The target is an archaeal transcription regulator TrmB N-terminal domain-containing protein.

Target sequence: MDFLDLEDKEDLEIIFEVFDLNSLQREIFRELEENKLTVQEIADRVDRNRSTAQRALQEMIDKDILMREGKTDKTVYYIYTTLPVSELKEVTLEAIDSWHREVKNKLD

Starting nanobody, numbered sequentially along the chain: QLQLVESGGGLVQAGGSLRLSCTASGSTYRMGWFRQGPGKEREFVAVIWVTSGVTYYVDSVKGRFTISRDNAKNTLYLQMNSLKSEDTAVYYCAANEELLKKYEYWGKGTRVTVSS

The two are predicted to dock like this:
């Protein structure tokens, strides 16, 4: 079972597995590592239509791996950002501990 | 069912401070503050992951607001300093019992009005 073999995995790959991100969402995360972007900017960078990008972003926000802030400049729009990777490592470890407790409760 | 009860809202002059509280009736993994200003959608303000203590804030409140938690009392706080008129909103406490899931539980909100 390759998912238990961590020797060759980078830190970010582990985080993506724990947060259950699909390939589009992993690409979105990489674009946001160094940028704060609107949904249209994200859609353009990942070569998807706006609605597909928006749906992927909402799932990532629900998991708290992304945040958004509303801005008002003529119209209302949102800027998307990620947590720094160093903090995501702490959140990832917390998620693993929570999953372990849940599995333990179910197997008892 | 998890229940969230906010308190601490009120009227304050610009430049002033308020401290909001939210008491949870049970265990939580993640707690956050959201707000809804007049004629606006509810928006994210700040979050804390309960076990790790990691926090995150929207840019507009960073440096002015501090989220914290008293784990023994299951109570979430939002210390709001240097308040501005654009901070006027109903502030909502939100939580979930499972990480990596959307916020399922919401308080009824506490009103903050910042006057000039």

All structures and binding effects described here are computed predictions that only experiments could confirm.

The first candidate, Arg30Tyr + Val50Ser, is a poorer predicted binder than the starting nanobody, which remains the parent sequence. Tyr30 still touches target Asp64 but lacks arginine's salt bridge to it and hydrogen bond to the backbone of target Asp62. Ser50 gains a backbone hydrogen bond to target Glu94. Either mutation could be responsible for the decline.

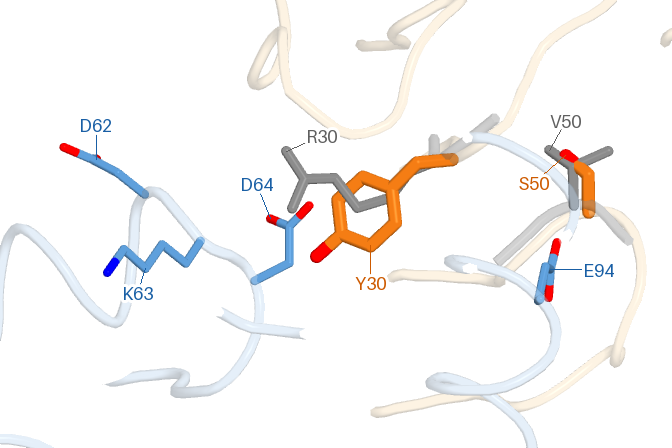
Arg30Tyr + Val50Ser near target Asp62, Asp64 and Glu94, with old side chains gray, new ones orange and target residues blue. The close-ups each come from a single predicted structure, whose polar contacts are dashed; the text counts only contacts that most of the models share.

Trp49Phe is predicted to destabilize the complex and is discarded. The binder's tryptophan spans target Asp64, Leu83 and Val91, whereas phenylalanine reaches only Val91. The larger ring system probably covers this partly hydrophobic surface more fully.

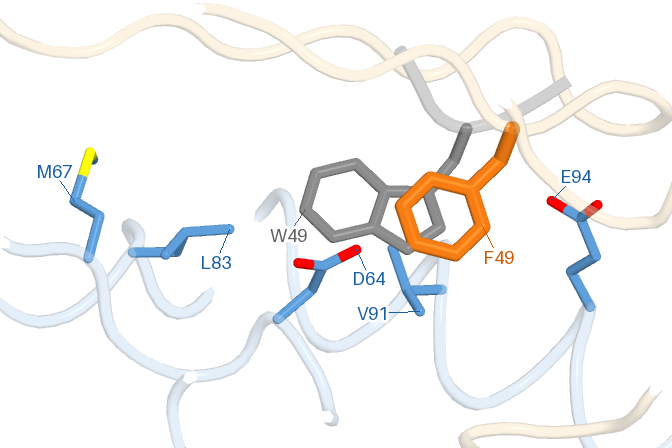
Trp49Phe beside target Asp64, Leu83 and Val91.

Glu98Arg + Leu100Trp gives a better predicted binder and becomes the parent sequence. Arg98 rests against target Glu102, replacing a close approach of two negative charges. Trp100 keeps leucine's contacts with target Phe19 and Lys63 and extends to Val18. Less repulsion and more buried hydrophobic surface are both plausible contributors.

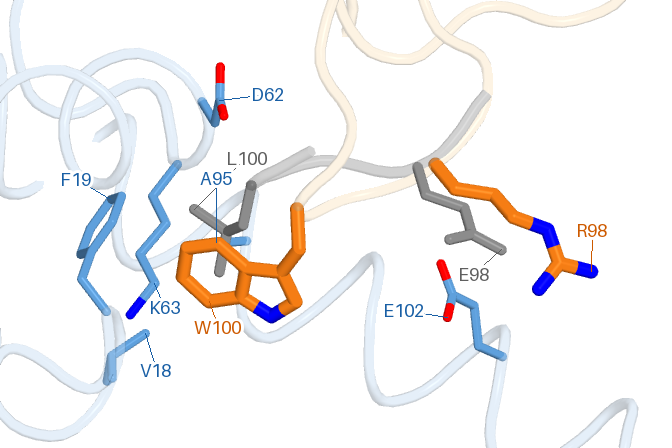
Glu98Arg + Leu100Trp with target Val18, Phe19, Lys63 and Glu102.

With Tyr56Val, the nanobody is a poorer predicted binder, so tyrosine stays. Both side chains lie against target Met67 and Leu83, and these partners alone do not explain the difference. A small branched side chain may fill the space less well than an aromatic ring.

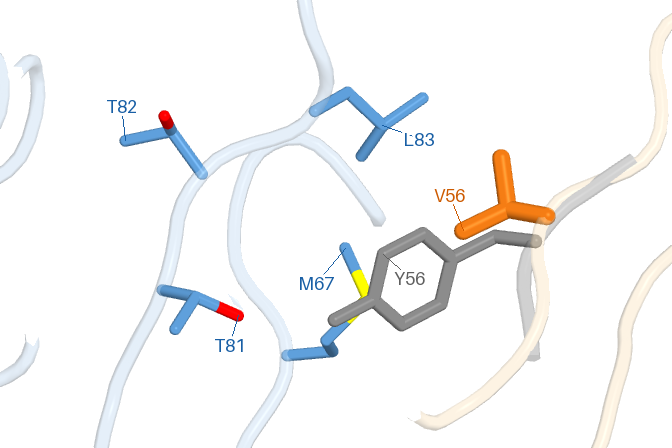
Tyr56Val beside target Met67, Thr81 and Leu83.

Arg30Lys + Lys101Thr is predicted to stabilize the complex, and both mutations are carried forward. Lys30 preserves the salt bridge to target Asp64, while binder position 101 only grazes target Asp62 before and after. Nearby, binder Trp100 gains a hydrogen bond to the backbone of target Lys63. That may help, but neither mutation can be credited individually.

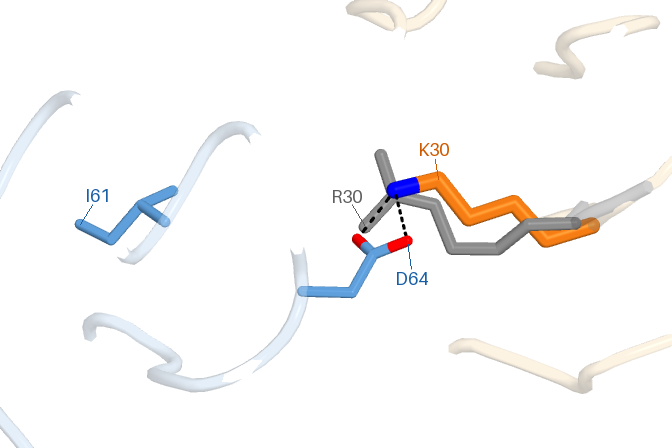
Arg30Lys near target Ile61 and Asp64.

Lys30Asn + Tyr56Val yields a much poorer predicted binder and is dropped. The short, neutral Asn30 loses the salt bridge and is left at the fringe of target Asp64. Val56 retains target Met67 and Leu83 but no longer reaches Thr81. Valine was already unfavorable on its own, so the loss cannot simply be assigned to the salt bridge.

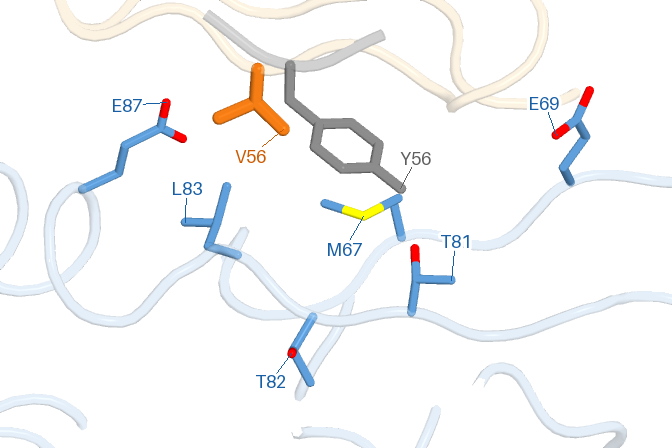
Tyr56Val among target Met67, Glu69, Thr81 and Leu83.

The candidate Val54Tyr is predicted to destabilize the complex strongly, leaving the parent sequence in place. The binder's valine nestles among target Leu83, Glu87, Glu90 and Val91. Tyrosine adds a hydrogen bond to Glu87 but gives up Leu83 and Glu90, and binder Trp49, Thr51 and Tyr56 lose contacts too. The ring appears too bulky for this site, and a new hydrogen bond need not repay disturbed packing.

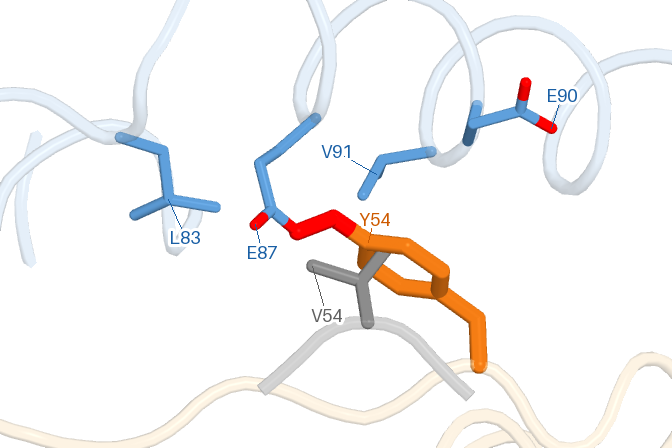
Val54Tyr with target Leu83, Glu87, Glu90 and Val91.

Thr51Pro + Ser52Thr makes a far poorer predicted binder and is not kept. In the parent sequence, both residues hydrogen-bond to target Glu94 through backbone and side chain, while their replacements merely touch it. Binder Tyr29 and Trp49 also lose contact with that glutamate. Proline restricts the backbone and has no amide hydrogen, and threonine adds a branch, so the loop may fit the target helix less well.

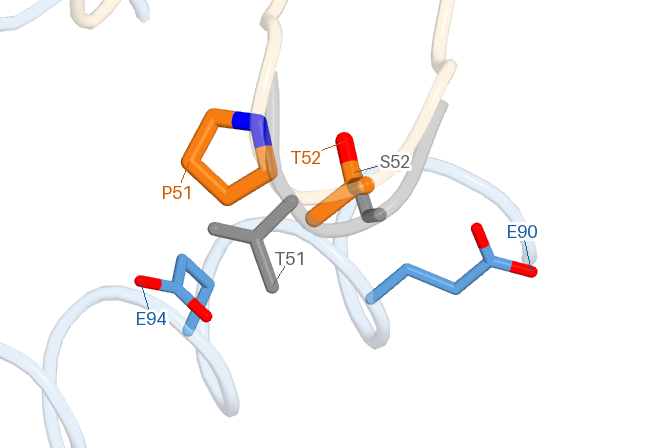
Thr51Pro + Ser52Thr beside target Glu90 and Glu94.

For Val47Trp + Tyr56Lys, the prediction is a large destabilization, and the pair is set aside. Trp47 reaches target Asp64 and Leu83, where valine made no consistent contact, but binder Trp49 loses those same partners. Lys56 keeps target Met67 and Leu83 while losing Thr81. Competition between the tryptophans and removal of the tyrosine ring could both contribute.

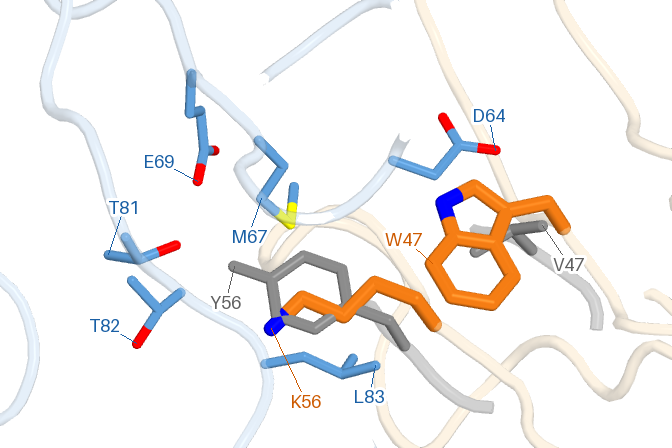
Val47Trp + Tyr56Lys near target Asp64, Met67, Thr81 and Leu83.

Trp49Ser + Tyr56His is a much poorer predicted binder and is rejected. Together, the original aromatic residues cover target Asp64, Met67, Thr81, Leu83, Val91 and Glu94. The mutant cannot be placed reliably on the target, so its contacts are unknown. Smaller, more polar side chains presumably remove too much packing surface.

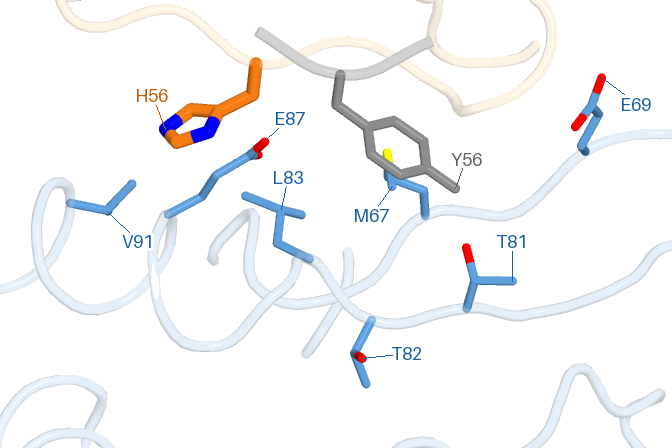
Tyr56His with target Met67, Thr81 and Leu83.

Lys102Arg leaves predicted stability essentially unchanged, and lysine is retained. Arginine maintains the contact with target Asp62 and adds a salt bridge to it. Such an ion pair may bring little net benefit because both charges must shed some water to form it.

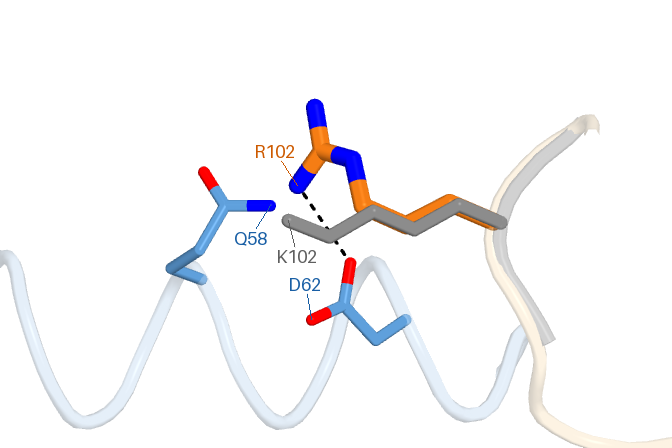
Lys102Arg near target Gln58 and Asp62.

Leu99Pro is predicted to stabilize the complex and enters the parent sequence. Leucine contacts target Ser98 and Trp99, whereas proline sits against Ala95 and Ser98 of the same helix. Binder Trp100 trades target Lys63 for Trp99, and binder Tyr29 gains target Ala95. Proline's rigidity may hold this loop in a shape that suits the helix.

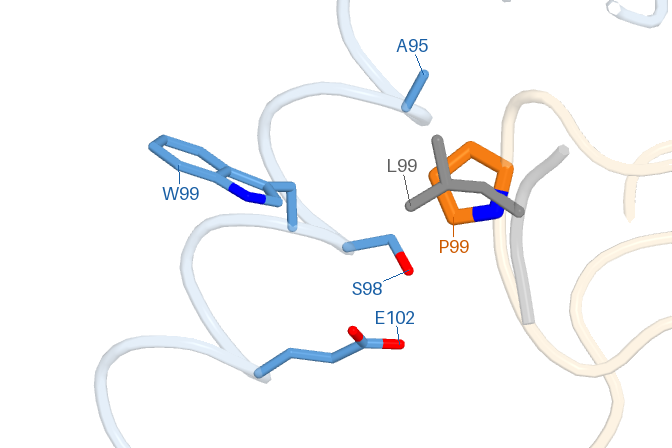
Leu99Pro beside target Ala95, Ser98 and Trp99.

Arg98Phe is neither a better nor a poorer predicted binder, so arginine stays. A salt bridge to target Glu102 gives way to simple packing against that residue. A positive charge therefore seems dispensable at this binder position.

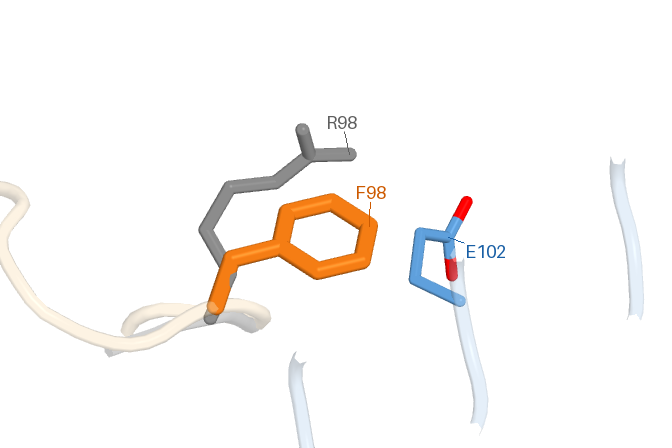
Arg98Phe next to target Glu102.

Lys30Glu has little effect on predicted stability and is not adopted. This is surprising, since the salt bridge to target Asp64 is replaced by neighboring negative charges. A new backbone hydrogen bond from binder Val50 to target Glu94 might compensate, but the contacts offer no clear explanation. In this parent sequence, the salt bridge appears not to be essential.

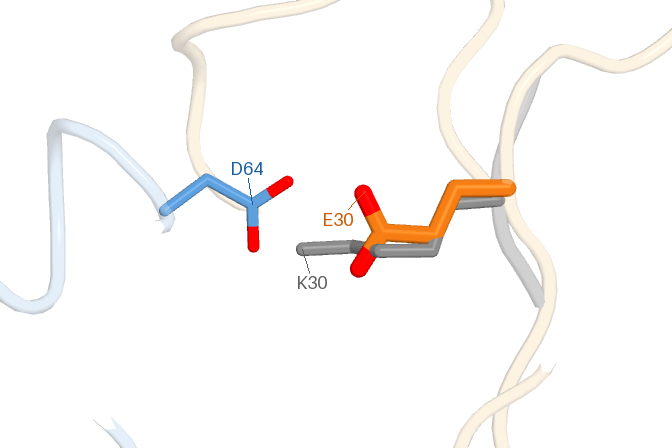
Lys30Glu next to target Asp64.

Thr51Gly + Ser52Ala is predicted to bind about as well as the parent sequence, which is retained. Both positions lose their hydrogen bonds to target Glu94: Gly51 hardly reaches it, and Ala52 rests against it and target Glu90. This suggests that the penalty for Thr51Pro + Ser52Thr owes more to shape or backbone restriction than to missing hydrogen bonds.

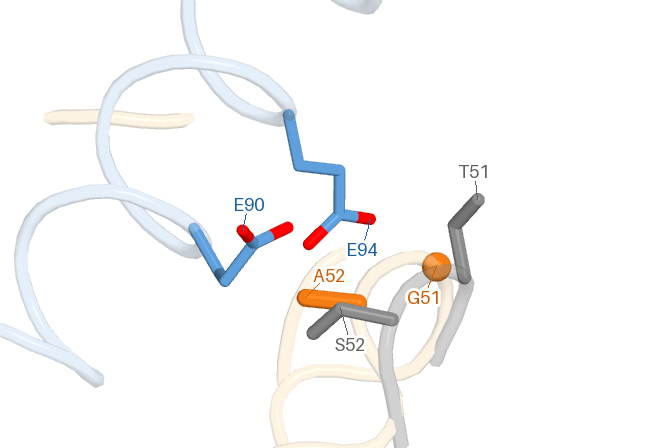
Thr51Gly + Ser52Ala beside target Glu90 and Glu94.

Thr101Ser is predicted to be roughly neutral for the complex, and threonine is kept. Either residue only brushes target Asp62 and Asp64, so removing a methyl group probably changes little at the interface.

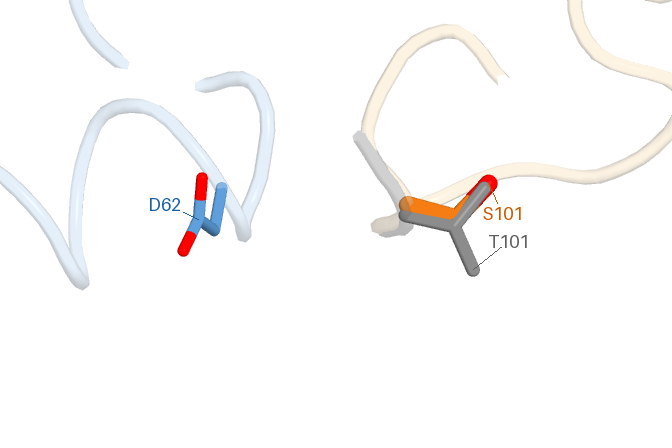
Thr101Ser near target Asp62.

The best design overall carries Arg30Lys + Glu98Arg + Leu99Pro + Leu100Trp + Lys101Thr. It is a far better predicted binder than the starting nanobody, and its interface is modelled with confidence.

Final sequence: QLQLVESGGGLVQAGGSLRLSCTASGSTYKMGWFRQGPGKEREFVAVIWVTSGVTYYVDSVKGRFTISRDNAKNTLYLQMNSLKSEDTAVYYCAANERPWTKYEYWGKGTRVTVSS

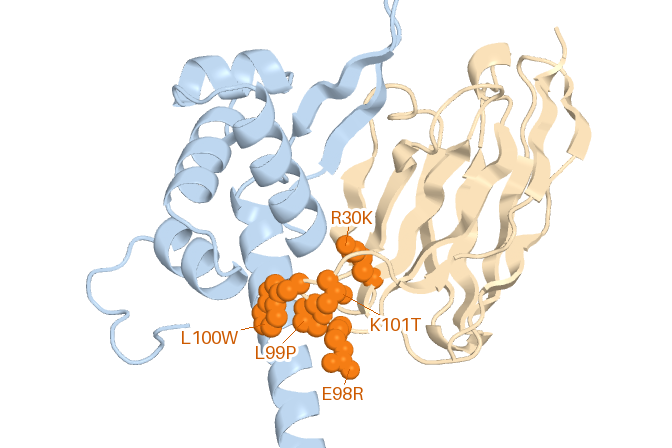
The final complex, with the target pale blue, the binder pale orange and side chains that differ from the start shown as orange spheres.

For this target, the predictions favor close packing over the surface formed by its Met67, Leu83 and Val91. The binder supplies that with large aromatic side chains, Trp49 and Tyr56, and a compact hydrophobic one, Val54. They also favor binder Pro99 against target Ala95 and Ser98. Binder Trp100, beside target Val18, Phe19 and Trp99, is favored together with replacement of the acidic residue at binder position 98, where arginine and phenylalanine serve about equally well.

Polar contacts look more negotiable. Binder Lys30 and Thr101 are favored as a pair, yet each tolerates a substitution, and positions 51 and 52 accept small residues without their hydrogen bonds to target Glu94. The predictions argue against shrinking binder residues 49 or 56, placing a bulky ring at 54, or combining Pro51 with Thr52, Trp47 with Lys56, or Tyr30 with Ser50.